Researcher: What is the target?

Modeller: Prephenate dehydratase from Acidobacteriota, an enzyme of phenylalanine biosynthesis. The sequence may cover just one domain.

Researcher: Here is the target: MIVAIQGILGSYSEEAANLLLKDEFSVLECDSFKSVFLALTEERADFAVIPVWNKVIGKITQNVTAINEFGFTKLNSLELPIHHVLVGTTDSTFEQLEIITSQPEAIEQCKRFFLQNPQLSIRAGKDTAMSVKQIVEQGDSRIAAIGSKRAAALYGGKILKENLSDNSENSTLFYLIRKGRQIC

And the starting minibinder: DNYDYNKYYIIGAMPKPDDKVAFLVIHRGEYRKIVVPATDLAKAYLKRYLREGKPIKLSEREFRKLIGQ

Here is the predicted structure of the unmutated complex.
């Protein structure tokens, strides 16, 4: 069983997939939601796990529209609590930081943090898990990423701050979907 | 979640010490933080943002006025 997600191992989409599916599965890591939808329509994946709504940023219109336009079948849903943390290298301290990287959606979920810390530059990246992985691999103590505790543990990052989300009850609604059927 | 690429959007605002206001702005996919004096204009944008909790769309001319250019 192959499940397509946008992101890599350690993403919130992977966490949601682990909670939505009872059976063992392989993850197909896609670099965009478009690639996820293509993987479903081309049957390179049996299912996909797709975020459709977030409490801080609202409806994820592109994904809702695509599900409807492609006629994907919703099998289940999961509201996943989102706990954004600031991840640095093992030698990092908050005071050394110059640049914070993450995907645009995570950045926009943490606006109060950035307004409170105007000295920090923002670098948009592809996704949270990749941002964590990259800053740990690069080893620059002046750069940190916004991501999950799971990504920090998986890639060996140091958690510098917790509870970065603008809303302490932040959550994302994920759908489990598959390719729709012709009605005969 | 859809920004017009060539427009400015205030997506965050906060009062700051010394009679200033901080704004988080997106333009052409780039996030910028600006700190400006708490002019009547800056206070108006701050009040509107806090009331509505939604991005505020600005033209380039409106943005230049906000930053004193």
């Amino acid at each position: 069983m192959i499940v397509a997600i946008q992101g890599i191992l350690g993403s919130y989409s992977e966490e949601a997939a682990n909670l939505l599916l009872k059976d063992e599965f392989s993850v197909l890591e896609c670099d965009s939601f478009k690639s996820v939808f293509l993987a479903l329509t081309e049957e390179r994946a049996d299912f996909a796990v797709i975020p459709v709504w977030n409490k801080v940023i609202g409806k994820i219109t592109q994904n809702v529209t695509a599900i409807n336009e492609f006629g994907f079948t919703k099998l289940n849903s999961l509201e996943l609590p989102i706990h954004h943390v600031l991840v640095g290298t093992t030698d990092s301290t908050f005071e050394q930081l110059e640049i914070i990287t993450s995907q645009p959606e995570a950045i926009e979920q943490c606006k109060r943090f950035f307004l409170q810390n105007p000295q920090l530059s923002i670098r948009a990246g592809k996704d949270t898990a990749m941002s964590v992985k990259q800053i740990v691999e690069q080893g620059d103590s002046r750069i940190a990423a916004i991501g999950s505790k799971r990504a920090a543990a998986l890639y060996g990052g140091k958690i510098l701050k917790e509870n970065l989300s603008d809303n302490s009850e932040n959550s994302t609604l994920f759908y489990l979907i598959r390719k729709g059927r012709q009605i005969c | 979640d859809n920004y017009d690429y060539n427009k400015y959007y205030i997506i965050g605002a906060m009062p700051k010490p010394d009679d200033k206001v901080a704004f988080l702005v997106i333009h052409r996919g780039e996030y910028r933080k600006i700190v400006v004096p708490a002019t009547d204009l800056a206070k108006a944008y701050l009040k509107r943002y806090l009331r509505e909790g939604k991005p505020i769309k600005l033209s380039e001319r409106e943005f230049r006025k906000l930053i004193g250019q």

Where is the site?

Modeller: Mostly on helical target residues: Pro104, Ile107, Glu108, Lys111, Arg112, Phe114, Leu115 and Gln116. It also includes loop residue Pro118 and strand residues Ile122 and Ala124. Every structure and outcome here comes from prediction, with nothing measured in an assay.

Researcher: The first round mutates the binder's third strand. Would one anticipate Lys33Glu binding less well than the starting baseline?

Modeller: Yes, far weaker binding is anticipated. Lys33 lies against target Phe114 and Pro118 and hydrogen-bonds to the backbone of Leu120. Glutamate yields no reliable complex. Its carboxylate cannot donate that bond and may be poorly accommodated beside nonpolar residues.

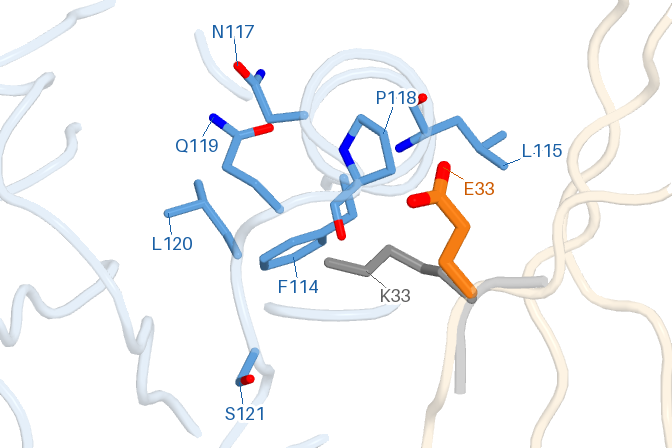
Lys33Glu laid onto the earlier pose, with the old side chain gray, the new one orange, and target residues including Phe114, Pro118 and Leu120 blue. Each close-up shows one of several predicted models, with close polar atoms joined by dashes; the description keeps to bonds found in a majority of the models.

Researcher: True or false: Asp1Trp would boost affinity.

Modeller: False; predicted affinity stays about level. Asp1, in the binder's terminal loop, only brushes target Lys59, Thr61 and Gln62. Tryptophan rests against Ile57 instead, but that hydrophobic contact apparently adds little. The baseline stands.

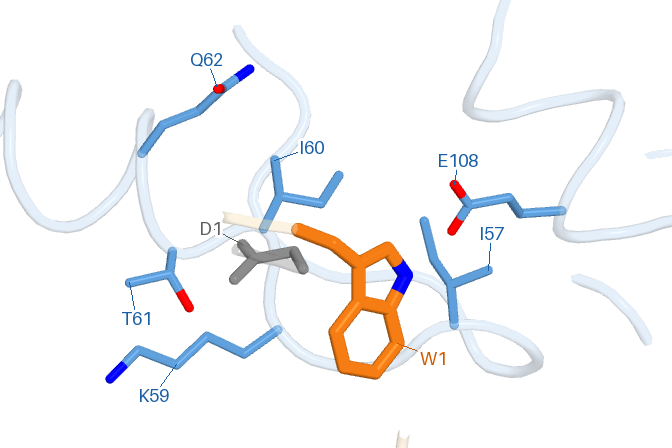
Asp1Trp with target Ile57, Lys59, Thr61 and Gln62.

Researcher: What happens to binding with Gly12Phe + Tyr31Lys?

Modeller: It gets much weaker in the prediction, with no dependable pose. Binder Gly12, on the first strand, grazes target Lys111 and Leu115. Tyr31, on the third, covers Pro104, Ile107, Glu108 and Ile122 and hydrogen-bonds to Glu108. Losing that ring could be costly, as could crowding from phenylalanine.

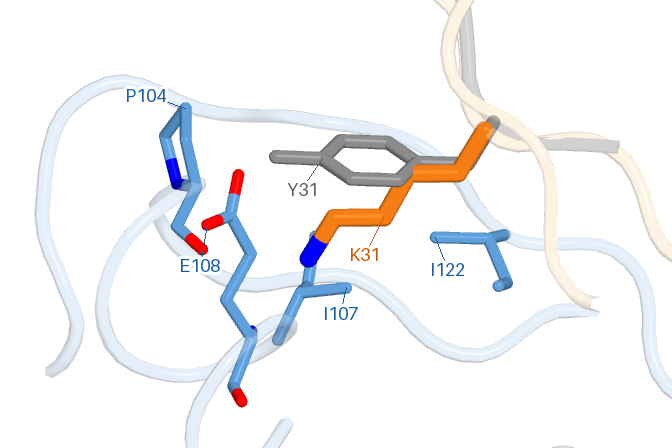
Tyr31Lys laid onto the earlier pose, with target Pro104, Ile107, Glu108 and Ile122.

Researcher: With Ala13Met + Tyr31Met, does the binder become less sticky?

Modeller: Yes, it is predicted to be far less sticky, and its placement is uncertain. Binder Ala13, on the first strand, just reaches target Leu115. Methionine at 31 keeps hydrophobic character but lacks tyrosine's flat ring and hydroxyl. Either mutation could be responsible.

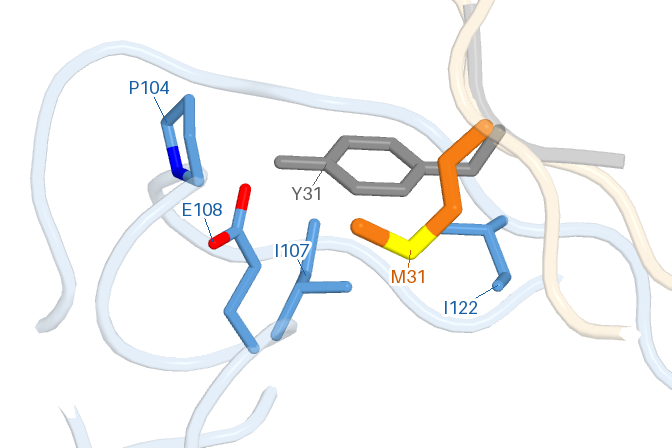
Tyr31Met laid onto the earlier pose, with target Pro104, Ile107, Glu108 and Ile122.

Researcher: I'm tempted to drop Ile11Val + Lys16Leu. Would I miss a better binder?

Modeller: No, drop it; computed binding declines sharply, leaving no trustworthy pose. Both positions are on the binder's first strand. Ile11 sits against target Glu108 and Lys111, while Lys16 skims Leu115, Gln116 and Pro118. Valine may be too short to fill the space, though its effect isn't isolated.

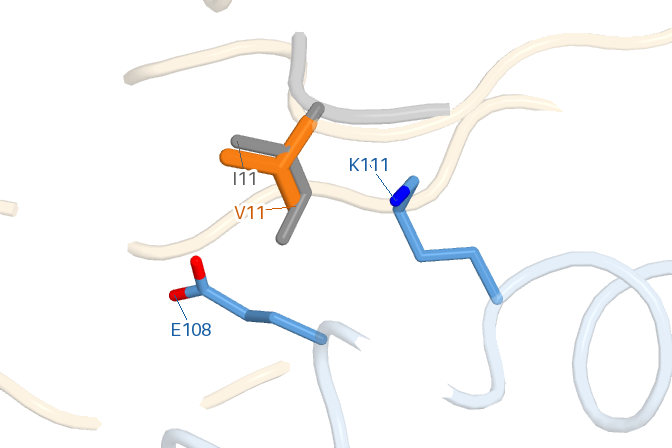
Ile11Val with target Glu108 and Lys111.

Researcher: Is Met14Ser + Lys33Tyr going to bind worse?

Modeller: Yes, much worse by prediction, and no convincing complex emerges. Binder Met14, on the first strand, lies across target Leu115 and Gln116, a surface serine is probably too small to cover. Tyrosine meanwhile puts a rigid ring where flexible Lys33 was. Both could hurt.

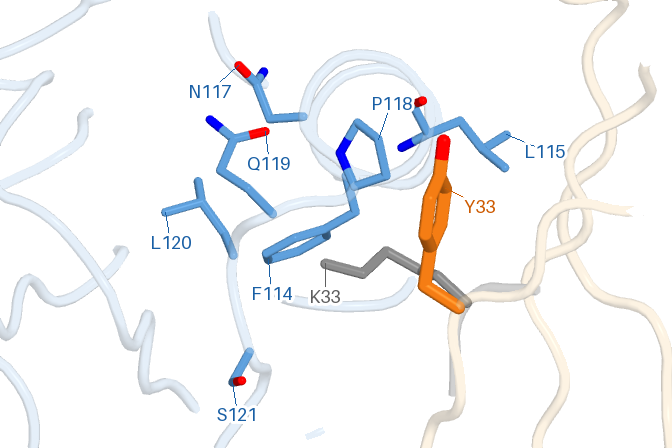
Lys33Tyr laid onto the earlier pose, with target Phe114, Pro118 and Leu120.

Researcher: Would one anticipate weaker binding from Tyr31Leu alone?

Modeller: Yes, far weaker binding is anticipated, without a credible pose. This isolates binder position 31, where hydrophobicity alone seems insufficient. As with lysine and methionine, the likely loss is a ring spanning target Pro104, Ile107 and Ile122, together with the hydrogen bond to Glu108.

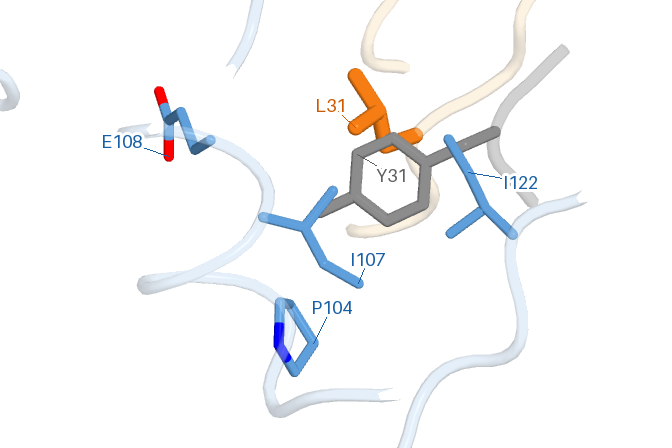
Tyr31Leu with target Pro104, Ile107, Glu108 and Ile122.

Researcher: True or false: Ile11Leu + Lys16Met would raise affinity.

Modeller: True, predicted affinity goes up, and this pair becomes the baseline. Binder Leu11 keeps the contact with target Glu108 but loses Lys111, while Met16 only grazes Leu115. The contacts don't explain the gain. Leucine's different branching might fit better, or removing a charge at 16 might help; neither is isolated.

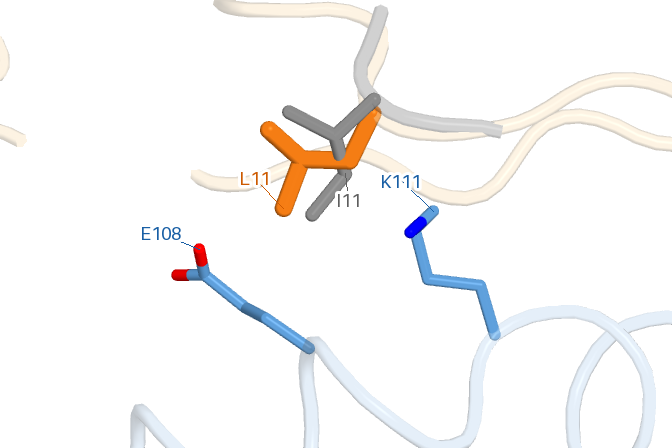
Ile11Leu with target Glu108 and Lys111.

Researcher: What happens if we go with Asp1Arg?

Modeller: Modelled binding improves, so Arg1 joins the baseline. In the previous baseline, binder Asp1 hydrogen-bonds to the backbone of target Thr61. Arginine trades that for a salt bridge with Glu108. A long, positive side chain plausibly suits this acidic spot better than aspartate or neutral tryptophan.

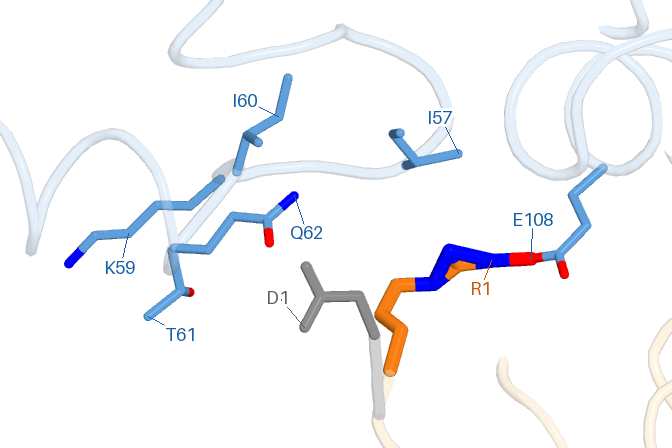
Asp1Arg with target Thr61 and Glu108.

Researcher: Does Arg1Met + Leu11Met make the binder less sticky?

Modeller: Yes, much less sticky in the prediction, with no settled pose. Methionine at binder position 1 cannot form the salt bridge to target Glu108, and at 11 it replaces a branched side chain touching that same glutamate with a more flexible one. Their shares of the loss are unknown.

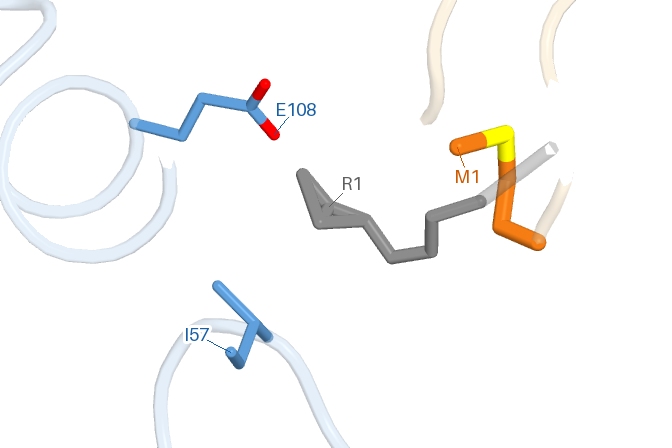
Arg1Met laid onto the earlier pose, with target Ile57 and Glu108.

Researcher: Would dropping Arg1Tyr + Met14Ile mean missing a better binder?

Modeller: No, its predicted binding declines. Binder Tyr1 makes only glancing contact with target Ile57 and Glu108, so the salt bridge is gone. Ile14 keeps Leu115 but no longer reaches Gln116. Lost charge and lost reach are both plausible causes.

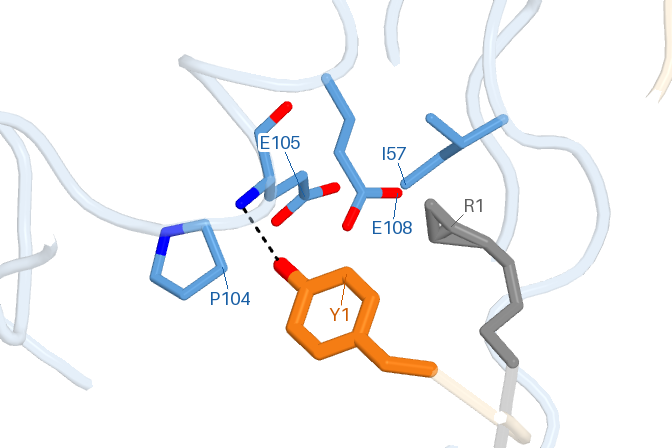
Arg1Tyr with target Ile57, Pro104, Glu105 and Glu108.

Researcher: Is Tyr3Phe + Ala13Ser going to bind worse?

Modeller: Yes, far worse, as computed. Binder Tyr3, in the terminal loop, hydrogen-bonds to target Glu108; phenylalanine lacks the hydroxyl and hardly meets it. Ser13 brushes Leu115 just as alanine does. That points toward the lost hydrogen bond, although serine could also disturb the strand.

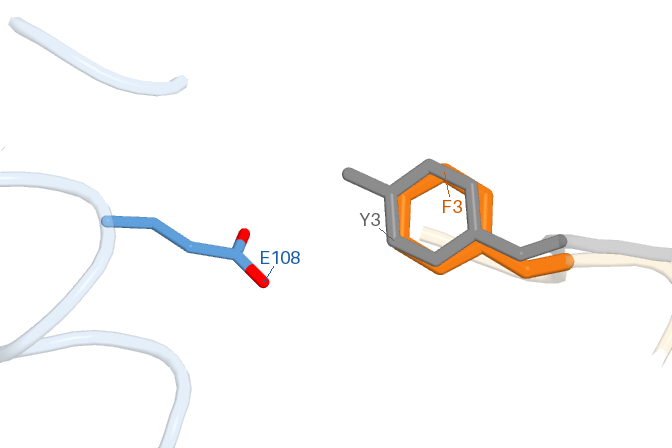
Tyr3Phe with target Glu108.

Researcher: Would one anticipate Met14Glu binding less well than the baseline?

Modeller: Yes, much weaker binding is anticipated. Binder Glu14 gains a salt bridge with target Arg112 and still touches Leu115, but loses Gln116. Presumably an exposed ion pair cannot repay the cost of putting a charge against leucine. Methionine's long, nonpolar chain seems to suit this surface better.

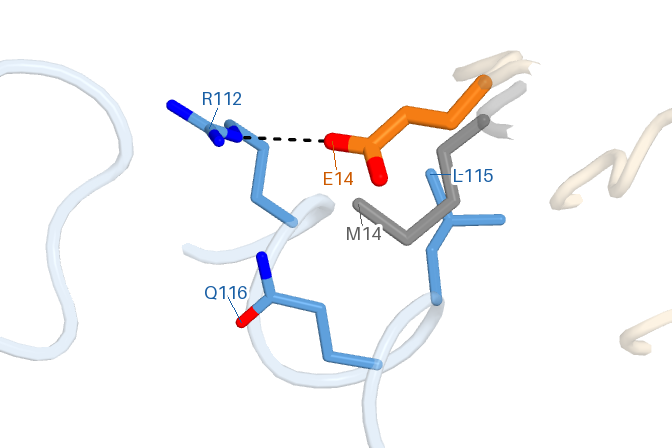
Met14Glu with target Arg112, Leu115 and Gln116.

Researcher: True or false: Lys33Trp would boost affinity.

Modeller: False; predicted affinity falls steeply, and the binder finds no reliable position. Tryptophan might offer more surface to target Phe114 and Pro118, but, like tyrosine, it may be too bulky and rigid for the space lysine occupies.

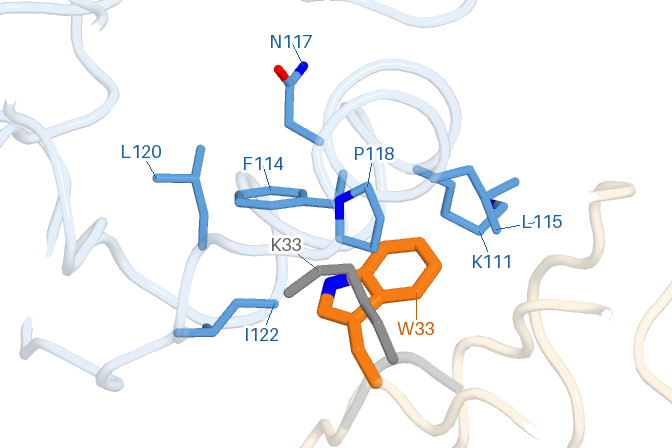
Lys33Trp with target Phe114, Leu115, Pro118 and Leu120.

Researcher: What happens to binding with Arg1His + Leu11Val?

Modeller: It is expected to weaken greatly, and the pose is unresolved. Histidine is shorter than arginine and mostly neutral, making it a poor salt-bridge partner for target Glu108. Valine at binder position 11 again accompanies a large loss, but again shares it with another mutation.

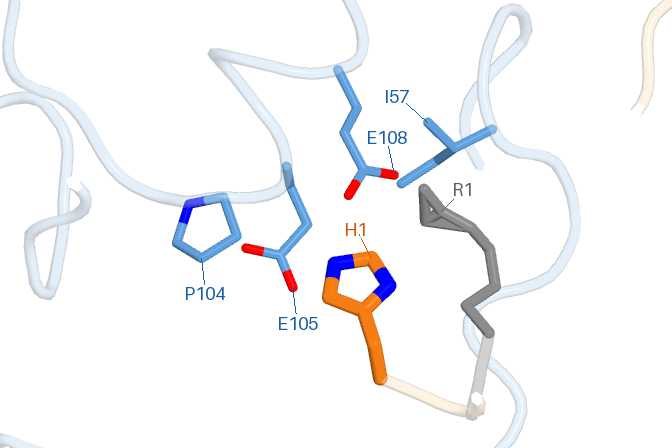
Arg1His laid onto the earlier pose, with target Ile57, Pro104, Glu105 and Glu108.

Researcher: With Lys33Ala, does the binder become less sticky?

Modeller: No, it is predicted to become far stickier, and this is the new baseline. Binder Ala33 keeps the contact with target Pro118 while giving up Phe114 and the hydrogen bond to the Leu120 backbone, so those prove dispensable. My inference is that a small, neutral side chain lets the strand settle against the target, whereas lysine is merely tolerated and glutamate or large rings fit badly.

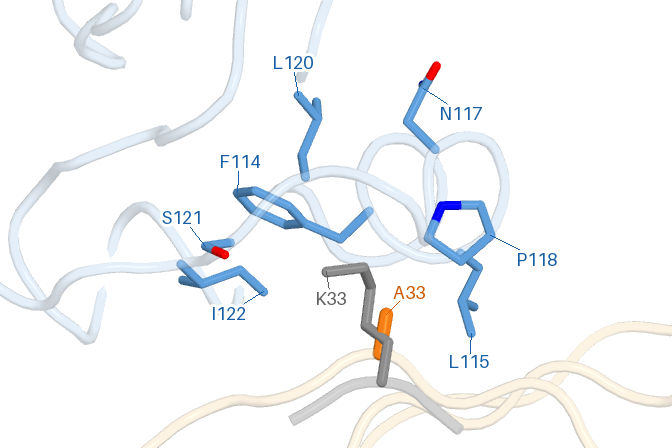
Lys33Ala with target Phe114, Pro118 and Leu120.

Researcher: Which design is best overall?

Modeller: The one carrying Asp1Arg + Ile11Leu + Lys16Met + Lys33Ala. It has a confidently modelled interface and far better predicted binding than the start.

Its sequence is: RNYDYNKYYILGAMPMPDDKVAFLVIHRGEYRAIVVPATDLAKAYLKRYLREGKPIKLSEREFRKLIGQ

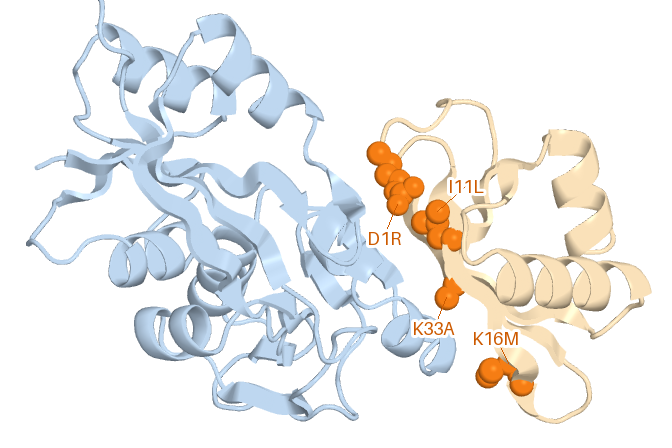
The whole final complex, with the target pale blue, the binder pale orange, and side chains that differ from the start as orange spheres.

Researcher: So what does this target want from a binder?

Modeller: The predictions favor a binder that surrounds target Glu108. Binder Tyr3 and Tyr31 hydrogen-bond to it, Leu11 rests against it, and the Tyr31 ring also covers Pro104, Ile107 and Ile122. Arginine is favored at binder position 1, although its salt bridge is not among the final model's main contacts.

Further along, they favor nonpolar side chains: binder Met14 across target Leu115 and Gln116, Leu24 against Lys111 and Leu115, and small Ala33 with Val35 against Pro118. Leu24 and Val35 are never varied, and Met16 helps only as far as its pairing with Leu11 shows.

They disfavor giving up Tyr31, placing glutamate at 14 or 33, and putting large rings at 33. On the less certain evidence of paired mutations, they also disfavor removing the Tyr3 hydroxyl, shortening Met14, or using valine or methionine at 11.